# Fitting a minibinder to a YCII-related protein

The surface this binder covers is a helical stretch and a neighbouring loop on a YCII-related domain-containing protein from leotiomyceta. The binder has 80 residues and two helices. None of its versions has been made or assayed, so all structures and binding effects are predictions.

Target sequence: MSSAATTPAPAAEKFEWLVVLPDNEGALERRVSVRPKHFEGLKTGLESGFWKMGGAFLSEPPNGDSPLKFQGSCMIALASSKEEVIEVLKKDIYAENDVWDFSKIQIYPFKCAFRKEV

Starting binder: MSSAERELRRFLQRMFGKLVRDYEEELANAIRRLRRLLAQAAAQGGPSPELAREIRKQERMVRILYAWLVEAKELLAEYQ

Predicted structure:
């Protein structure tokens, strides 16, 4: 039983990664209080093309002027590995302030079929 | 500036412009909620403890959203 012909991918090759990262229970006020610093911290990744899509997911759609019911973050990153994506996420102010629950993170390689602006 | 740099700049302008508009809407919503809670408290002769807590939360939200709007406008200005 010889090893299969394993062809390592080039080290610089990048692929899209879909991330779903729920908030910790009770994190809503912490998320809201540091949200501007979170957006400021995204600037480098937006400029480099690391972040391809990002937003928050909610427990229900917006309803009138009711507060948004944030439940977590969802993003698509362009990176060489899932470990690279996790390292970037762990440096985010949401990670530093226990907004995100990394025990519930979901990361998948993402093969985009279509992407349309709203 | 190269073509790729112009495309990135336009994308960032649009993204931060949307951020400003989103914060303006969220701030207006928070102010409307606060006004309704204050009217409720006045109509019942003062807030219950639960209503008082909700009023304090919305007051904090208004202050935070205003600060966010200022920061978002500063970010947008970097790309105009």
């Amino acid at each position: 039983m010889s090893s299969a012909a394993t062809t390592p991918a080039p080290a610089a090759e990048k692929f899209e990664w879909l991330v779903v990262l729920p908030d910790n229970e009770g994190a809503l006020e912490r998320r809201v209080s540091v949200r501007p610093k979170h957006f400021e911290g995204l600037k480098t990744g937006l400029e480099s093309g690391f972040w391809k899509m990002g937003g928050a997911f909610l427990s229900e759609p917006p309803n009138g002027d009711s507060p948004l019911k944030f439940q977590g973050s969802c993003m698509i990153a362009l990176a060489s590995s899932k470990e690279e994506v996790i390292e970037v996420l762990k440096k985010d102010i949401y990670a530093e302030n226990d907004v995100w629950d990394f025990s519930k993170i979901q990361i998948y390689p993402f093969k985009c079929a279509f992407r349309k602006e709203v | 500036m190269s073509s790729a740099e112009r495309e990135l700049r336009r994308f960032l302008q649009r993204m931060f412009g949307k951020l400003v508009r989103d914060y303006e809407e969220e701030l207006a919503n928070a102010i409307r909620r606060l006004r309704r809670l204050l009217a409720q408290a006045a109509a019942q002769g003062g807030p219950s403890p639960e209503l008082a807590r909700e009023i304090r939360k919305q007051e904090r939200m208004v202050r935070i959203l205003y600060a966010w709007l200022v920061e978002a406008k500063e970010l947008l200005a970097e790309y105009q």

Each mutant is built on the baseline, the best design so far, and compared with it.

## 1. L19R/Y79F

Binder Leu19 sits in helix 1 and Tyr79 in helix 2. Their contacts are unknown, because the starting design cannot be placed reliably. L19R/Y79F weakens predicted binding and is dropped. The mutant's placement is also uncertain, so contacts offer no explanation.

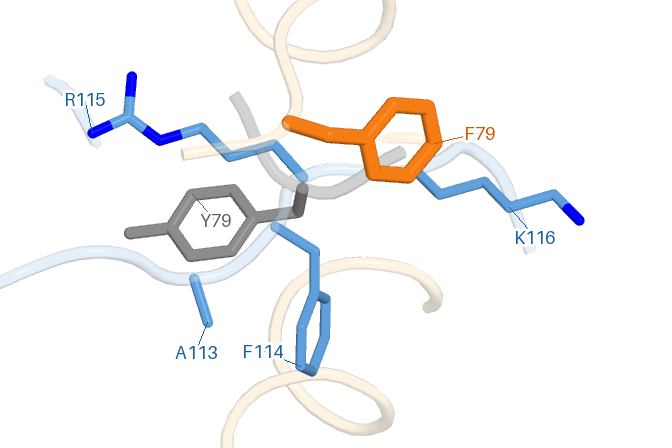
Y79F with target Ala113 to Lys116 in blue, the old side chain gray and the new one orange, with the old binder laid onto the new pose. Each close-up shows one of several predicted models, with close polar atoms joined by dashes; the text goes by what most predictions agree on, which may be fewer bonds.

## 2. W68N

Binder Trp68, in helix 2, likewise has no reliable contacts. Introducing W68N greatly increases predicted affinity, setting a new baseline. Asn68 hydrogen-bonds to the backbone of target Val32 and rests against Pro36. A small polar side chain probably fits where a bulky indole cannot.

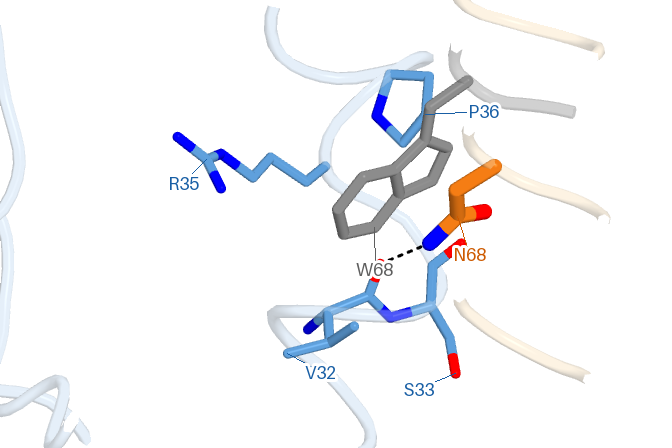
W68N with target Val32, Ser33, Arg35 and Pro36.

## 3. I64Y/N68M

In binder helix 2, Ile64 touches target Val32, whose backbone accepts Asn68's hydrogen bond. I64Y/N68M is a predicted setback and is discarded. The binder sits differently, with both new residues against target Pro62. Added bulk, the lost hydrogen bond or both may displace it.

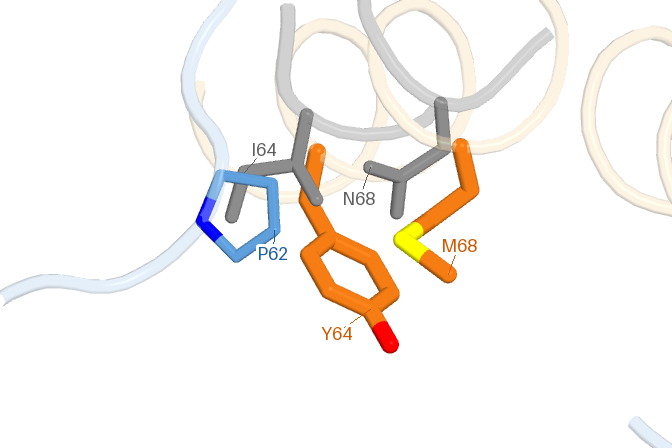
I64Y/N68M with target Pro62, the old binder laid onto the new pose.

## 4. M61F/E78R

Also in helix 2, Met61 grazes target Glu29 and Val32, while Glu78 pairs with target Lys43 near the like-charged Glu40. The prediction for M61F/E78R is reduced binding, so the baseline stands. Phe61 meets target Val32 and Pro67, and Arg78 pairs with Glu40. However, binder Arg33 releases target Asp65 and Ser66, which may outweigh those gains.

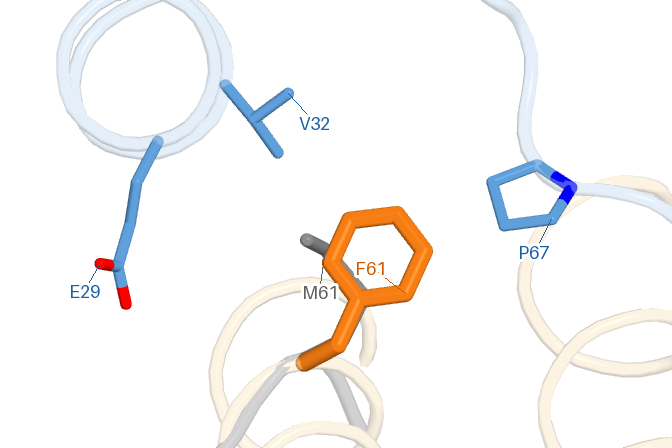
M61F with target Glu29, Val32 and Pro67.

## 5. F16D/N29K

In helix 1, Phe16 lies against target Phe39 and Lys43, and Asn29 against Asp65. F16D/N29K weakens modelled binding and is dropped. Lys29 hydrogen-bonds to the backbone of target Ser66, and Asp16 pairs with Lys43 but approaches Glu40. Binder Glu26 also loses its salt bridge to target Arg35. Trading aromatic packing for an acid near another acid is a plausible cost.

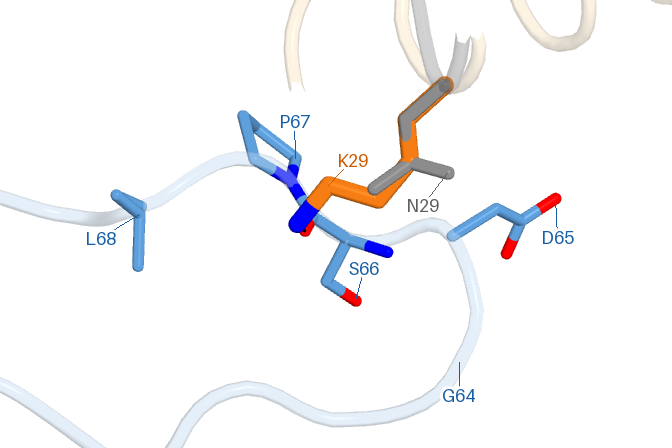
N29K with the target loop from Gly64 to Leu68.

## 6. L8W/R33Y

In helix 1, Leu8 touches target Glu47, while Arg33 lies along Asp65 to Pro67, hydrogen-bonding to Asp65's backbone. Introducing L8W/R33Y leaves predicted affinity about the same, and neither change is kept. Trp8 additionally reaches target Lys43 and Leu46, whereas Tyr33 retains only Pro67. Gains and losses may cancel.

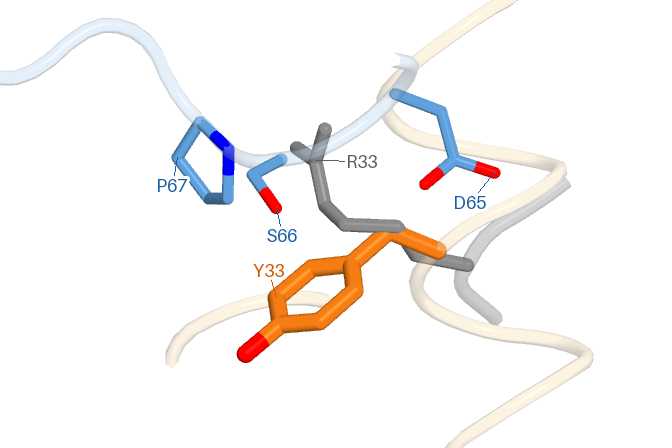
R33Y with target Asp65, Ser66 and Pro67.

## 7. E78K

Binder Glu78 is attracted by target Lys43 and repelled by Glu40. Introduced alone, E78K is a predicted setback, so glutamate stays. Lys78 pairs with target Glu40, but the bridge to Lys43 goes, as does binder Phe16's contact with it. Lys43 appears the more valuable partner.

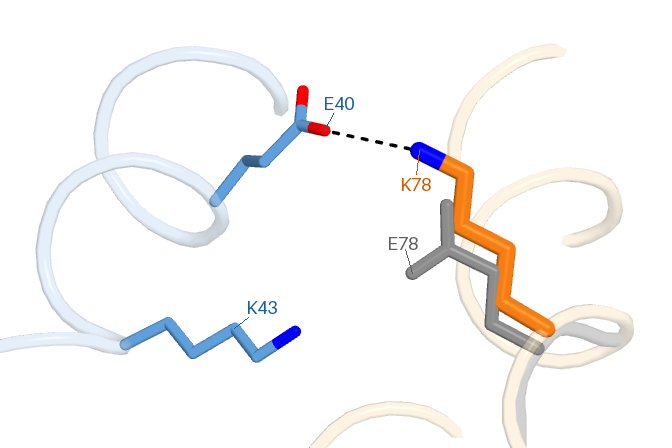
E78K with target Glu40 and Lys43.

## 8. I64V

Binder Ile64 rests on target Val32. For I64V, the prediction is essentially no effect, and isoleucine stays. Val64 touches target Val32 and Ser33, suggesting that either branched aliphatic residue serves.

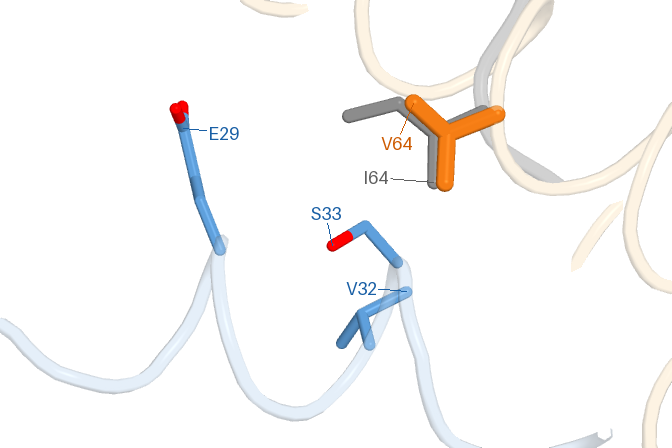
I64V with target Glu29, Val32 and Ser33.

## 9. L8M/M15F

In helix 1, Leu8 contacts target Glu47, and Met15 contacts Phe39 and Leu46. L8M/M15F strengthens predicted binding and becomes the baseline. Met8 adds target Leu46, Phe15 adds Leu42, and binder Tyr23 gains a hydrogen bond to the backbone of target Val32. Fuller coverage of the hydrophobic patch probably helps, though neither change can be credited alone.

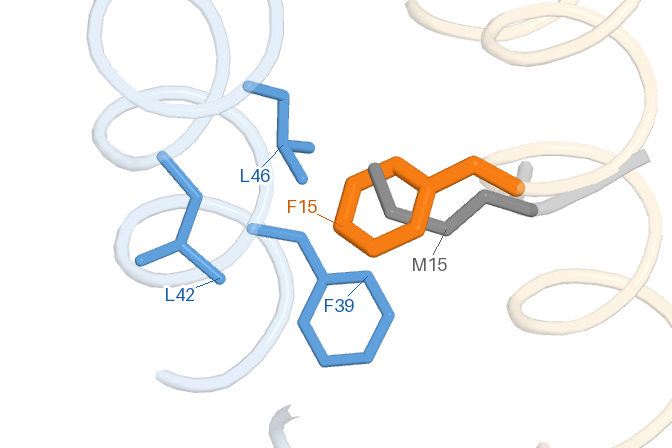
M15F with target Phe39, Leu42 and Leu46.

## 10. L65R

Binder Leu65, in helix 2, brushes target Val32 and Arg35. Introducing L65R decreases computed affinity, so leucine stays. Arg65 only skims Val32, and binder Phe15 loses target Leu42. An unpaired positive charge near target Arg35 may unsettle the fit.

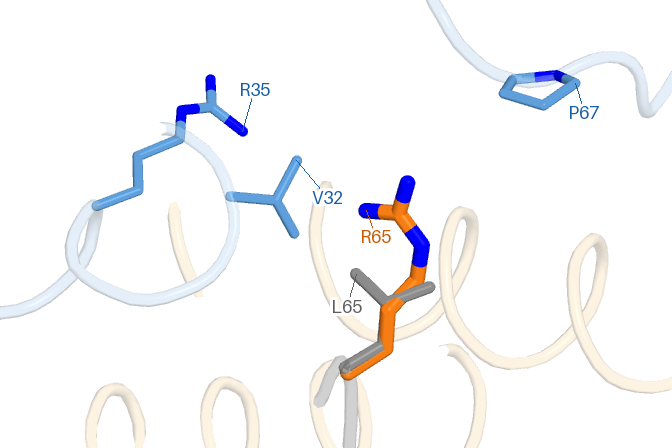
L65R with target Val32, Arg35 and Pro67.

## 11. N68Y/E78D

Binder Asn68 now hydrogen-bonds to the backbone of target Val32 and Ser33, while Glu78 pairs with Lys43. N68Y/E78D is a setback for predicted binding and is discarded. Tyr68 still touches target Ser33 and Pro36 but loses the hydrogen bonds, and Asp78 seems too short to reach Lys43. Either loss could matter.

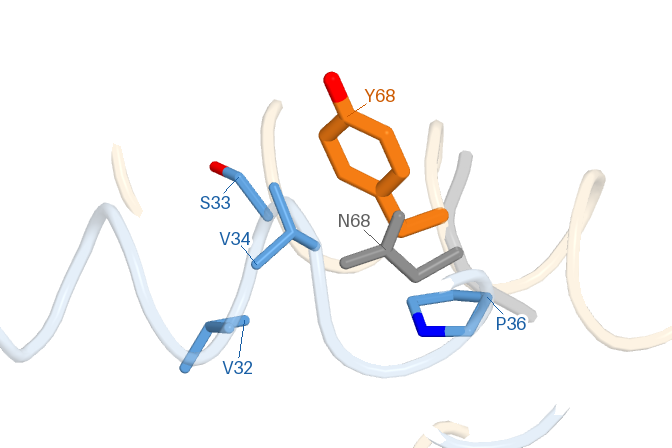
N68Y with target Val32, Ser33, Val34 and Pro36.

## 12. M8V

Binder Met8 spans target Leu46 and Glu47. The prediction for M8V is reduced binding, so methionine stays. Val8 reaches only Glu47, and binder Phe15 slips off target Leu42. Side-chain reach seems to matter here.

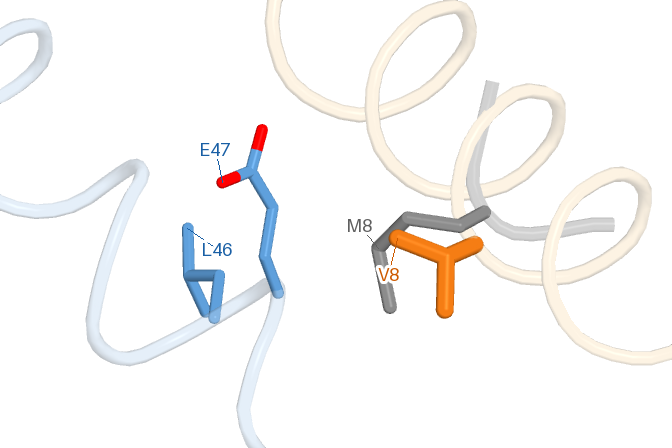
M8V with target Leu46 and Glu47.

## 13. L19Y/K73R

Binder Leu19 sits against target Pro36 and Phe39, while Lys73, in helix 2, has no lasting contact. L19Y/K73R sharply weakens predicted binding and is dropped. Tyr19 keeps only Phe39, and binder Phe15 and Phe16 lose target Leu42 and Glu40, respectively. Since Arg73 also lacks a partner, crowding at position 19 is the likelier cause.

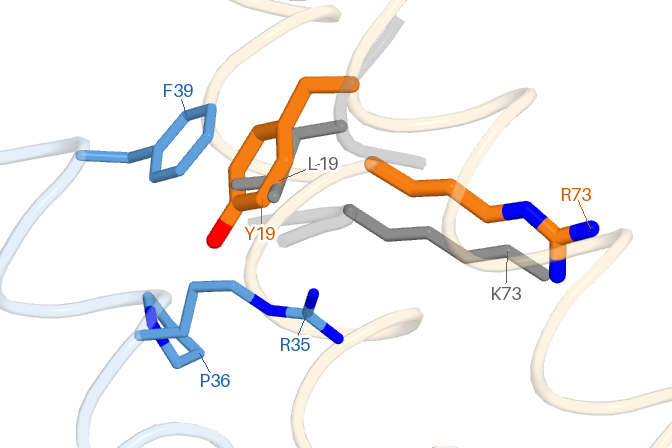
L19Y/K73R with target Arg35, Pro36 and Phe39.

## 14. R36H/M61E

Binder Arg36, in helix 1, forms a salt bridge with target Asp65, and Met61 grazes Val32. Introducing R36H/M61E decreases predicted affinity, so the baseline holds. His36 finds no stable partner, and Glu61 merely brushes target Pro67. The lost bridge, or an acid facing nonpolar surface, could be responsible.

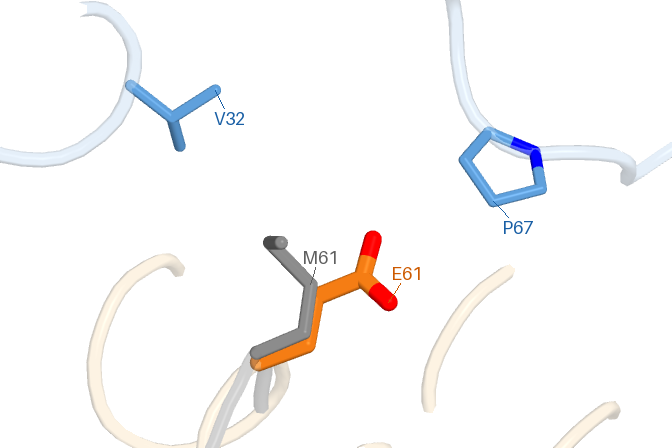
M61E with target Val32 and Pro67.

## 15. Y23A/Y79E

Binder Tyr23, in helix 1, lies against target Arg35 and Pro36, hydrogen-bonding to Arg35 and Val32's backbone. Binder Tyr79 skims target Lys43. Y23A/Y79E is a large predicted improvement and becomes the baseline. Ala23 makes no lasting contact, while Glu79 takes over the Lys43 salt bridge from binder Glu78, and binder Leu12 also meets that lysine. A better-placed charge or relieved crowding may help, but the effects are not separated.

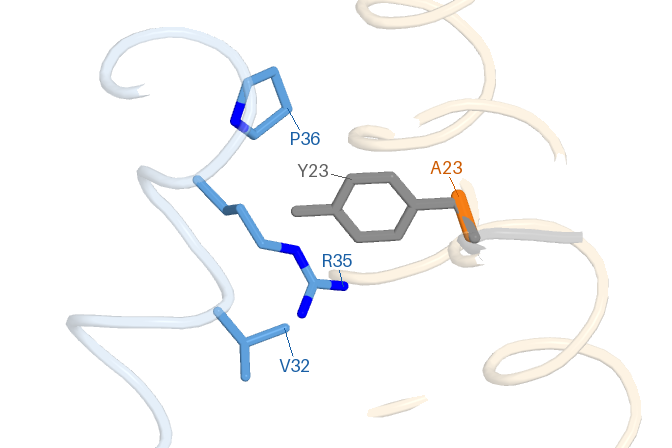
Y23A with target Val32, Arg35 and Pro36.

## 16. N68D/E78K

Binder Asn68 hydrogen-bonds to the backbone of target Val32, and Glu78 now sits unpaired near Glu40. For N68D/E78K, the prediction is little difference, and neither change is kept. Asp68 trades the hydrogen bond for a salt bridge with target Arg35, and Lys78 pairs with Glu40. New charge pairs may only offset the lost bond and the cost of shedding water.

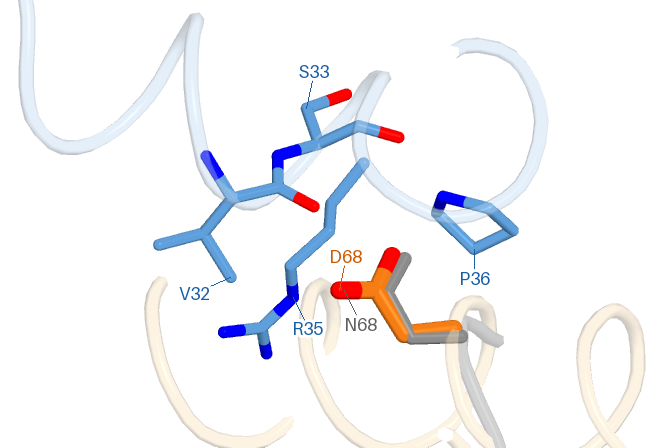
N68D with target Val32, Ser33, Arg35 and Pro36.

## What this target wants

The best design is mutant 15, carrying L8M/M15F/Y23A/W68N/Y79E. Its interface is confidently modelled, and its predicted binding is far better than the starting design's.

Final binder: MSSAEREMRRFLQRFFGKLVRDAEEELANAIRRLRRLLAQAAAQGGPSPELAREIRKQERMVRILYANLVEAKELLAEEQ

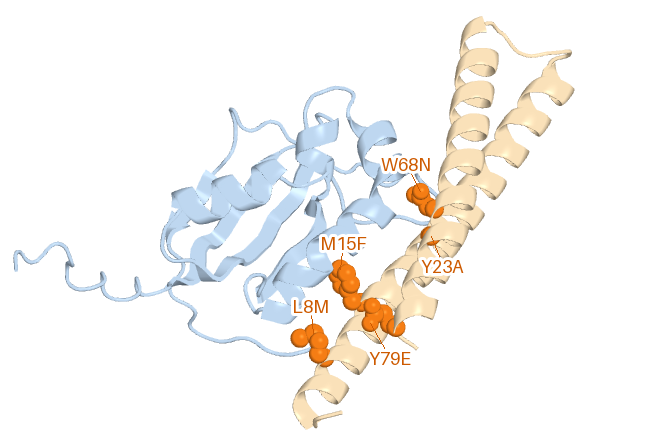
The final complex, with the target pale blue, the binder pale orange and side chains that differ from the start as orange spheres.

On binder helix 1, the predictions favor a hydrophobic face of Met8, Phe11, Leu12, Phe15, Phe16 and Leu19 around target Phe39, Leu42 and Leu46. Position 8 appears to need reach, 15 and 16 suit aromatic rings, and 19 suits leucine. Position 23 can be small, despite tyrosine's hydrogen bonds. Further along, binder Glu26 pairs with target Arg35, while binder Arg32, Arg33 and Arg36 hold the target loop at Asp65.

On helix 2, the clearest preference is a small polar residue at 68, with asparagine bonding to the target backbone. Isoleucine or valine suits 64, and a glutamate near the end, here Glu79, is favored as a partner for target Lys43. Binder Arg60 and Glu71, never varied, pair with target Glu29 and Lys37.

The predictions disfavor bulk at 68, valine at 8, arginine at 65 and giving up the bridge to target Lys43. Evidence from paired changes also argues against tyrosine or arginine at 19, aspartate at 16 and loosening the hold on target Asp65.